Reading mutations in an antibody Fv against a DUF721 protein

The starting design is an antibody Fv modelled against a mostly helical face of a DUF721 domain-containing protein from Cytophagales.

Target sequence: MSVTARKTQAQSVGEAFEAFLNAYKLRSRYNETYLVAYWEKLMGTSIAQRTEKLYINRGVLFLGISSAPLRQELVLAKSRIIALLNKEMGSEIITDVVFI

Starting design: VH: EVQLVQSGAEVKKPGASVKVSCKASGYNSQDAYIHWVRQAPGQGLEWIGGISLESGKAFYRRKFQGRVTMTADTSTSTVYMELSSLRSEDTAVYYCARRTFFTTFFVYWGQGTLVTVSS VL: DVQVTQSPSSLSASVGDRVTITCRSSESVTDEDGIERFSWYLHKPGKAPQLLIYEASKRLSGVPDRFSGSGSGTDFTLTISSLQPEDFATYYCQQYRDNIITFGQGTKVEIK

Modelled complex:
């Protein structure tokens, strides 16, 4: 009966859809695109404009900063930067910041 | 490199005012704060207050409220601290010091300005 | 305001000695993110103060490794493991919690 088959299919599709959305939301919260979209919001336009490279690898945030004095100031602020980013992401994802 | 250069020594009489300048050069950061710290002869370091270079908003230790005014000229990256109604106990070396929004400590300091208040 | 009590007020030591300076704040200087808002400075007459240790235990680049900081919350220690001739100076601790900066009274380290 097509009605019974649709109901069984609909329940299975619903469960797979929810699992996909959860995996997608978790993946998008931690990917590089998500971090880039939040970087200017969190650090301000001045810092964002001087950020040449920005990515995460194994919990380490890698930052390329074009201004040497700004880079030095951000080195001294590592703990604050880590706290701000992890608070915004809702979990302890970032463990260190490395300047390249 | 960041450098803070202060105006020269001052000799004042009680009741006068003094205005000390602090010019930041090298790195042009509008996100910086300039604080003022003094040391009287035989005494420790004493925080006076600070000012945002970006907004020009100043904040003062309660002890100095009403006698100190800090202003900023963002076009020249210069901060001024004016202390009025001077007394002999205001004799001190006055330092400016720089921090960013993200830090709670001072790496960069001016060379100090001796202010002598004598009758 | 947060009060900071530094001890000793002075000490005499020889080159090579281990020196320990302590500070106690009247309130915790650990912020809501777990960051210690506490630092140590060296000060010589005629010169500006020099930052040694920030965030309680982090050594500023270029500061010799004989300087170490420890502690959290209210109790903090600066240790100089082997005193050198250039280390004779006055040392200050600093807290920066709740937009108020407080320095300790200072510890003058003198040659014996």
């Amino acid at each position: 009966m097509s009605v019974t088959a649709r109901k069984t299919q609909a329940q299975s599709v619903g469960e797979a859809f929810e699992a996909f959305l959860n995996a997608y939301k978790l993946r998008s919260r931690y990917n590089e695109t998500y971090l880039v979209a939040y970087w200017e919001k969190l650090m301000g336009t001045s810092i964002a404009q001087r950020t040449e490279k920005l990515y995460i690898n194994r919990g380490v945030l890698f930052l390329g900063i074009s201004s040497a004095p700004l880079r030095q100031e951000l080195v001294l602020a590592k703990s604050r930067i880590i706290a701000l980013l992890n608070k915004e992401m809702g979990s302890e994802i970032i463990t260190d910041v490395v300047f390249i | 490199e960041v450098q803070l250069v202060q105006s020269g020594a001052e000799v004042k009489k009680p009741g006068a005012s003094v205005k000390v300048s602090c010019k930041a050069s090298g790195y042009n950061s509008q996100d910086a704060y300039i604080h003022w710290v003094r040391q009287a002869p035989g005494q420790g370091l004493e925080w006076i207050g600070g000012i945002s270079l970006e907004s020009g908003k100043a904040f003062y230790r309660r002890k100095f409220q009403g006698r100190v005014t800090m202003t900023a000229d963002t076009s020249t990256s210069t901060v001024y601290m004016e202390l009025s109604s001077l007394r002999s106990e205001d004799t001190a070396v006055y330092y400016c010091a720089r921090r960013t929004f993200f830090t709670t400590f001072f790496v960069y300091w001016g060379q100090g300005t001796l202010v002598t208040v004598s009758s | 305001d947060v009060q900071v009590t530094q001890s000793p007020s002075s000490l005499s030591a020889s080159v090579g000695d281990r020196v320990t300076i302590t500070c106690r704040s009247s309130e915790s200087v650990t912020d809501e993110d777990g960051i210690e808002r506490f630092s140590w400075y060296l000060h010589k007459p005629g010169k500006a103060p020099q930052l040694l240790i920030y965030e309680a235990s982090k050594r500023l680049s270029g500061v010799p490794d004989r300087f170490s900081g420890s502690g959290s919350g209210t109790d903090f220690t600066l240790t100089i493991s082997s005193l050198q001739p250039e280390d004779f100076a006055t040392y200050y601790c600093q807290q920066y919690r709740d937009n108020i900066i407080t320095f300790g009274q200072g510890t003058k380290v003198e040659i014996k």

Binder residues carry H: for the heavy chain or L: for the light, numbered sequentially along each chain, and target residues have no prefix. All structures and binding outcomes here are computational estimates, not measurements.

On the heavy chain, H:Y27 lies against P69, L70 and E73, H:R98 forms a salt bridge with E73, and H:F102 touches M43, R80 and L84. H:F105, L:Y54 and L:L60 gather around the target's L76, while L:E55 and L:K58 hydrogen-bond to S79. In CDR-L1, L:D31 pairs with R80, L:D33 pairs with R80 and K87, L:I35 rests on S79 and R80, and L:R37 sits near R80. Each mutant is compared with its parent, the best design so far.

1. What does L:E55T do in CDR-L2? Prediction: Binding is much weaker in silico. The glutamate hydrogen-bonds to S79, whereas the mutant has no reliable modelled pose. Threonine can also form hydrogen bonds, but is probably too short to make this one.

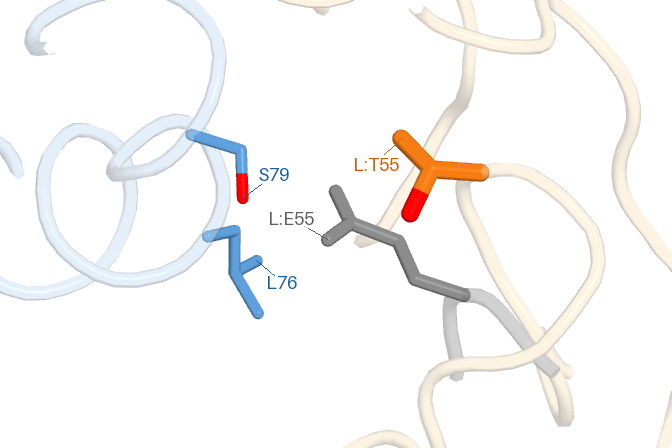
L:E55T beside L76 and S79, with the old side chain gray, the new one orange and target residues blue, as in all close-ups. Each close-up shows one of several predicted models, with close polar atoms joined by dashes; some don't hold up in repeat predictions, and the text doesn't count them.

2. How does L:L60A, in the same loop, fare? Prediction: It underperforms badly in silico. The leucine lies against the target's L76, and with alanine the binder cannot be placed with confidence. A lone methyl group likely leaves that hydrophobic side chain poorly covered.

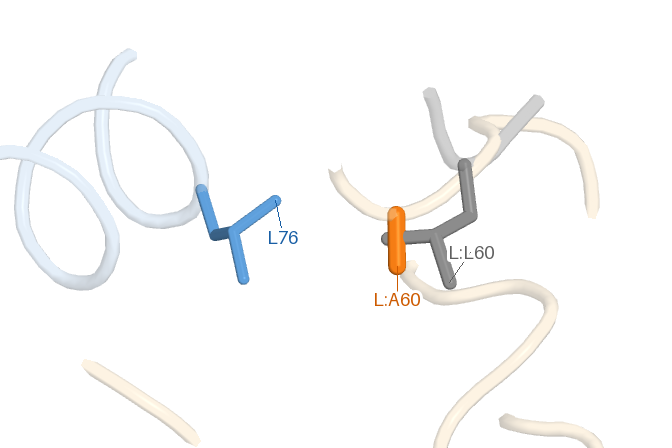
L:L60A shown with the target's L76.

3. What follows from the framework mutation L:Y54D? Prediction: Computed affinity falls. Tyrosine offers the target's L76 a broad ring to lean on. The mutant's pose is uncertain, but a short, charged aspartate would be a poor neighbor for leucine.

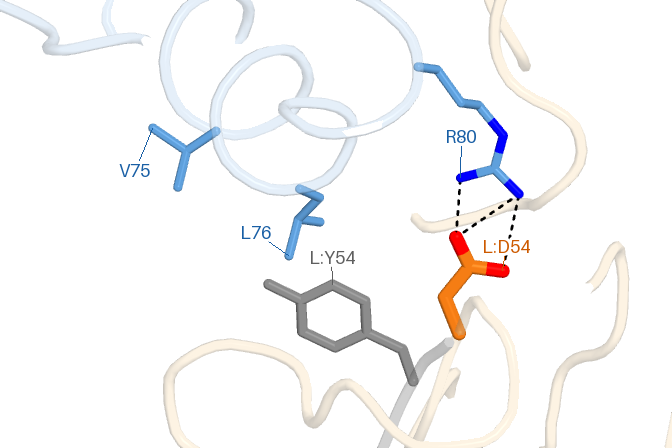
L:Y54D with target residues V75, L76 and R80.

4. Does H:F105Y in CDR-H3 change anything? Prediction: Modelled binding is far weaker. Phenylalanine contacts the target's L76, and the tyrosine version finds no dependable pose. The only addition is a hydroxyl, which may be crowded or buried without a hydrogen-bond partner.

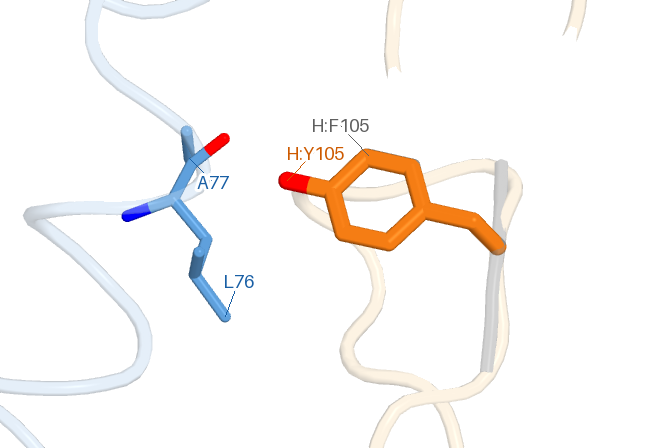
H:F105Y near the target's L76 and A77, with the mutant laid onto the parent's pose.

5. What happens with L:D33Y in CDR-L1? Prediction: The mutant underperforms in silico. Aspartate forms salt bridges with R80 and K87 and touches A83. Tyrosine's contacts cannot be assigned reliably, but losing the negative charge beside these basic residues is a plausible cost.

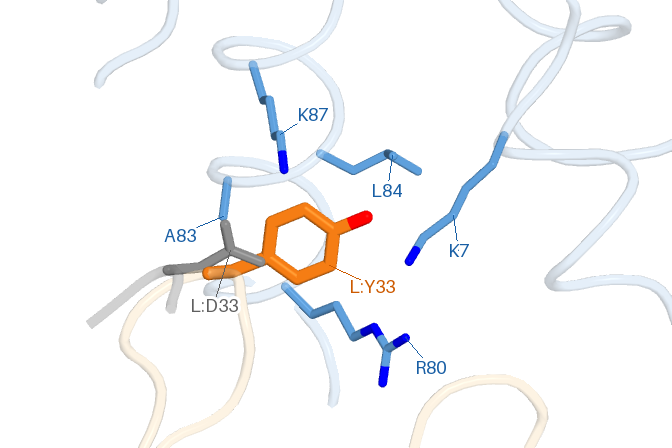
L:D33Y with R80, A83, L84 and K87.

6. What is the effect of L:N99D in CDR-L3? Prediction: Computed affinity is about the same. Neither asparagine nor aspartate keeps steady contact with the target, so the added charge probably has little to act on. The mutation is not carried forward.

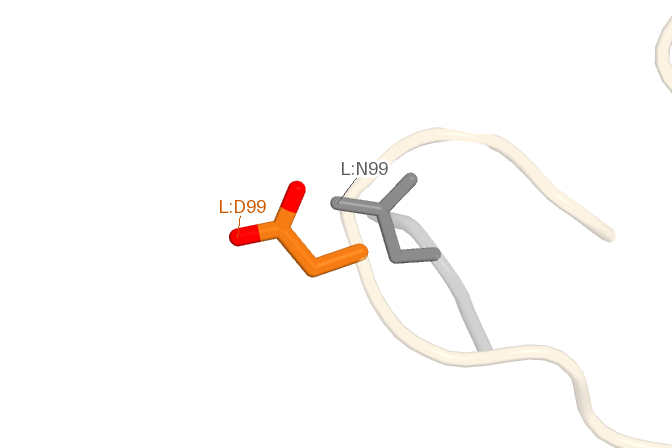
L:N99D, with no target residue close enough to draw.

7. How does L:I35V compare with the parent? Prediction: Its modelled binding is weaker. This CDR-L1 isoleucine rests against S79 and R80, and the valine mutant has no well-defined placement. Valine is similarly branched and nonpolar but one carbon smaller, which suggests that reach matters.

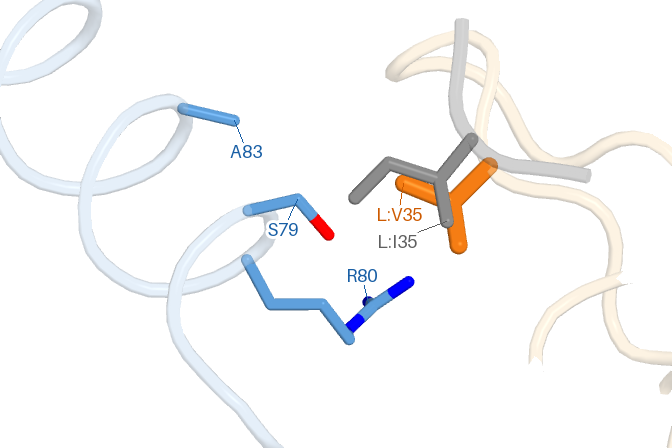
L:I35V beside S79, R80 and A83.

8. What does L:R37K do in CDR-L1? Prediction: It performs about level with the parent in silico and is not kept. Arginine puts a positive charge near R80, whereas lysine makes no lasting target contact, and L:E32 gains a salt bridge with K87. These contacts look more favorable, so they do not explain the tie, though lysine does preserve the positive charge.

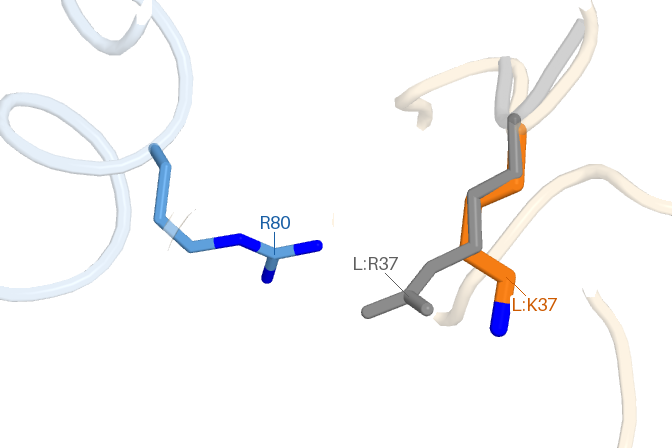
L:R37K shown with R80.

9. Does H:Y27F in CDR-H1 make a difference? Prediction: Expected affinity holds roughly steady, and the parent stays. Tyrosine lies against P69, L70 and E73, while phenylalanine only grazes E73. New contacts of H:V2 with P69 and H:N28 with R50 may offset the loss.

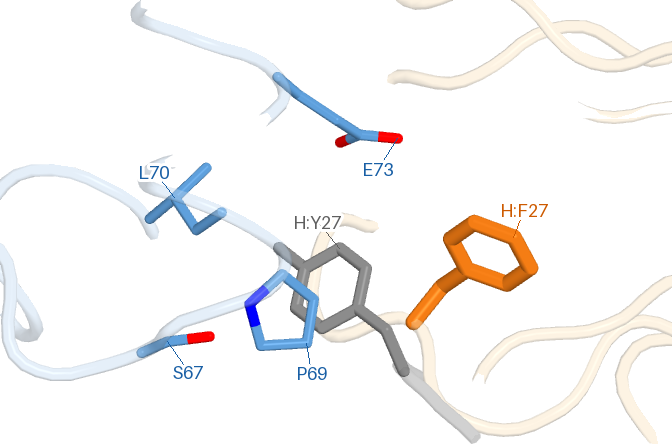
H:Y27F with S67, P69, L70 and E73.

10. Back in the framework, what about L:Y54R? Prediction: Binding is weaker in silico. The parent's ring touches the target's L76, while arginine leaves the pose unresolved. Its long, flexible chain and charged tip probably make a poor substitute for an aromatic face.

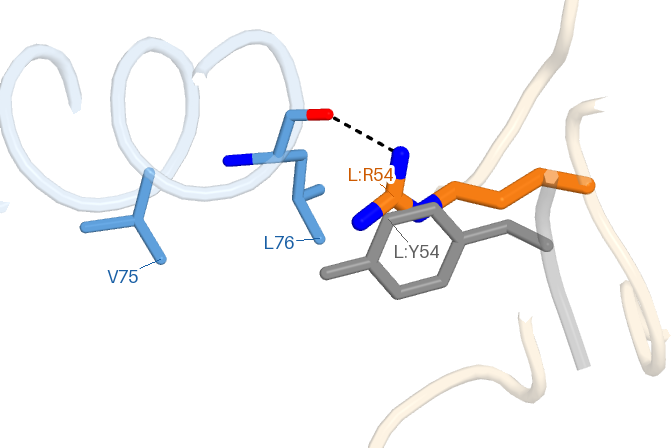
L:Y54R beside the target's V75 and L76.

11. How does the design respond to L:I35N? Prediction: Its computed affinity falls. Isoleucine's packing against S79 and R80 gives way to an uncertain pose. Since both polar asparagine and smaller valine underperform, the position seems to need enough nonpolar bulk to meet the target.

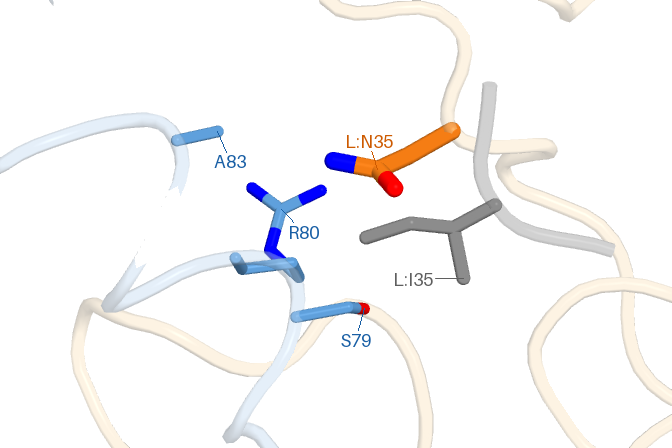
L:I35N shown with S79, R80 and A83.

12. What comes of L:Y54Q? Prediction: It underperforms the parent in silico. No trustworthy pose shows glutamine taking over tyrosine's contact with the target's L76. Acidic, basic and neutral replacements all fare worse, which points to loss of the ring more than to any particular charge.

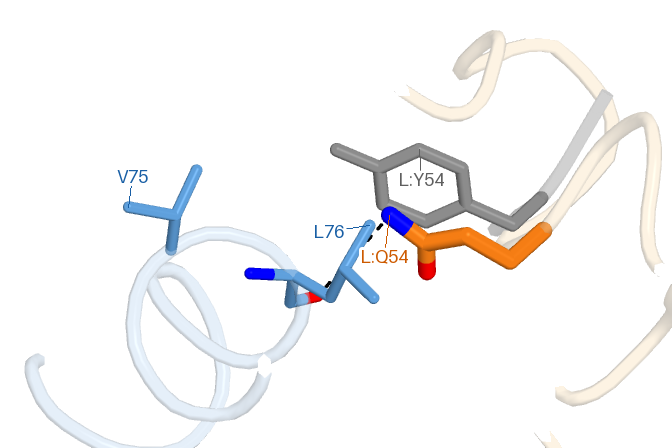
L:Y54Q with target residues V75 and L76.

13. What does H:F102L do in CDR-H3? Prediction: Computed affinity rises sharply, and this mutant becomes the parent. Leucine keeps phenylalanine's contacts with M43 and R80 but touches A77 in place of L84. Elsewhere, H:F101 now meets M43 and I47, and H:Y108 meets E73. The smaller, still hydrophobic side chain may fit better between the helices, letting its neighbors settle against the target.

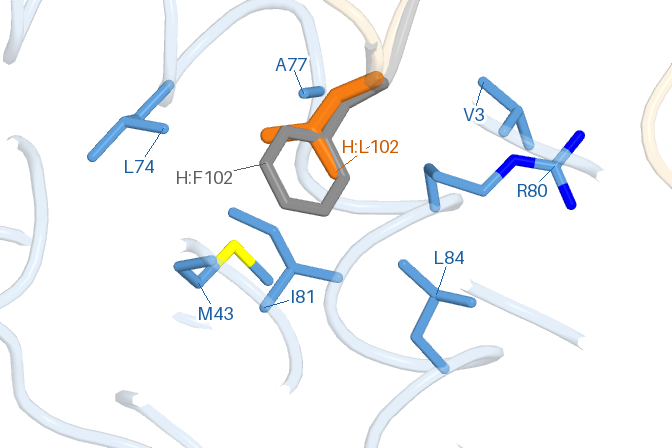
H:F102L among M43, A77, R80 and L84, with the old binder laid onto the new pose.

14. On this parent, how does H:T100D fare? Prediction: Modelled binding is much weaker. The CDR-H3 threonine sits against E73, and the aspartate mutant cannot be positioned reliably. Repulsion between neighboring carboxylates is a likely reason.

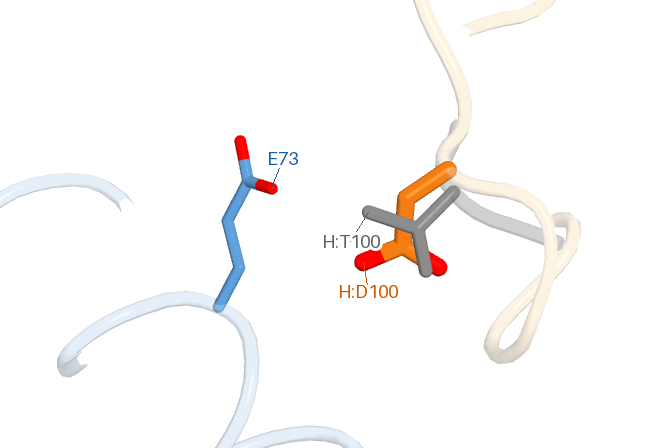
H:T100D shown with E73.

15. What is the effect of L:D33F? Prediction: Expected affinity falls. Phenylalanine lies against A83, L84 and K87, but aspartate's salt bridges to R80 and K87 are gone. Together with L:D33Y, this suggests that an aromatic ring cannot repay the lost charge pairing.

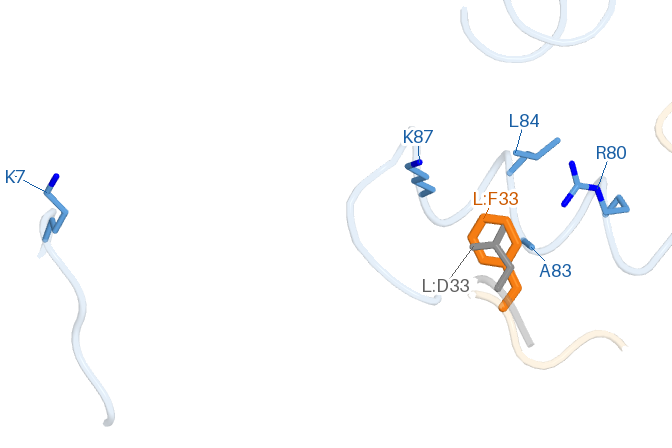
L:D33F beside R80, A83, L84 and K87.

16. What happens with L:R37N? Prediction: It outperforms the parent in silico and is carried forward. Asparagine hydrogen-bonds to R80, where arginine had placed a like charge. L:E32 also gains a salt bridge with K87, but that appeared with L:R37K, on the earlier parent, without benefit. The likelier cause is therefore the exchange of a positive charge for a neutral hydrogen-bond partner.

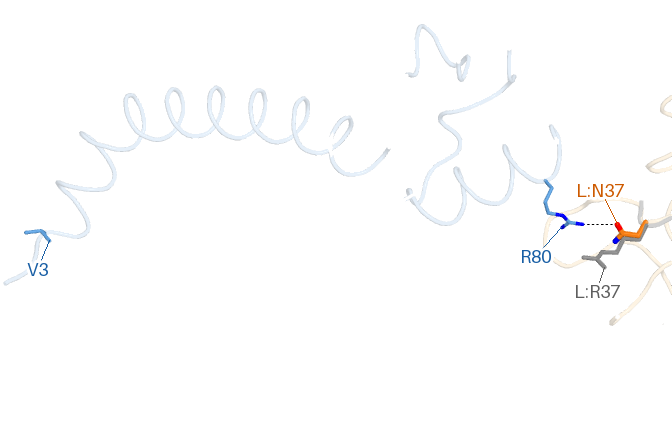
L:R37N with the target's V3 and R80.

17. How does H:Q30I in CDR-H1 compare? Prediction: Modelled binding is stronger, and the mutation is kept. Glutamine has no persistent target contact, whereas isoleucine nestles against I47, L70 and E73. H:S29 also gains a backbone hydrogen bond to S46 and packing against R50, while H:T103 loses contact with A77 and L:L60 with the target's L76. Covering the hydrophobic patch, with help from H:S29, appears to outweigh those losses.

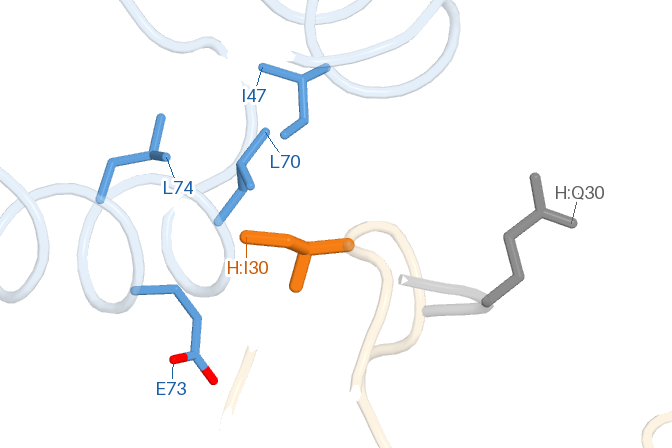
H:Q30I among I47, L70, E73 and L74, with the old binder laid onto the new pose.

The best design of the series is H:Q30I + H:F102L + L:R37N. It far outperforms the starting design in silico, and its interface is predicted with confidence.

Final design: VH: EVQLVQSGAEVKKPGASVKVSCKASGYNSIDAYIHWVRQAPGQGLEWIGGISLESGKAFYRRKFQGRVTMTADTSTSTVYMELSSLRSEDTAVYYCARRTFLTTFFVYWGQGTLVTVSS VL: DVQVTQSPSSLSASVGDRVTITCRSSESVTDEDGIENFSWYLHKPGKAPQLLIYEASKRLSGVPDRFSGSGSGTDFTLTISSLQPEDFATYYCQQYRDNIITFGQGTKVEIK

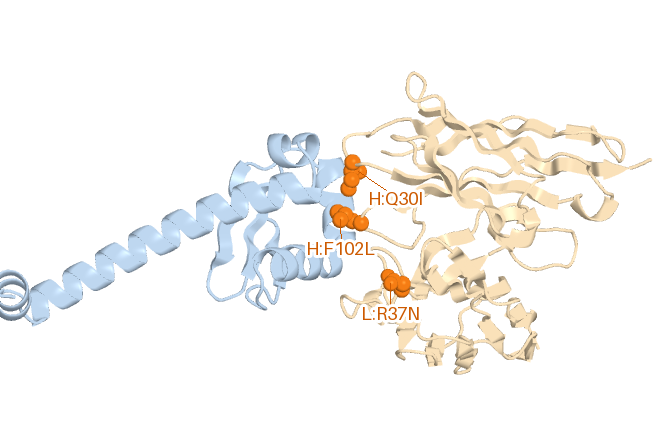
The whole final complex, with the target pale blue, the binder pale orange and side chains that differ from the start as orange spheres.

For this target, the predictions favor well-fitted aliphatic side chains on the hydrophobic parts of the helices: leucine at H:102 against M43 and A77, supported by H:F101, and isoleucine at H:30 against I47 and L70. Around the target's L76, they favor phenylalanine at H:105 and tyrosine at L:54. Leucine is also preferred to alanine at L:60 in the starting design, although its contact is absent from the final model.

The charged and polar surface appears to want complementary partners. R80 and K87 are met by the acidic L:D31, L:E32 and L:D33, with neutral asparagine at L:37 and isoleucine at L:35 alongside R80. S79 hydrogen-bonds with L:E55 and L:K58, and E73 pairs with H:R98.

The predictions argue against placing like charges together, whether an acid at H:100 beside E73 or a base at L:37 beside R80. They also disfavor trading the charge at L:33 for a ring, replacing the ring at L:54 with a polar side chain, adding a hydroxyl at H:105, and shortening the side chains at L:35, L:55 or L:60.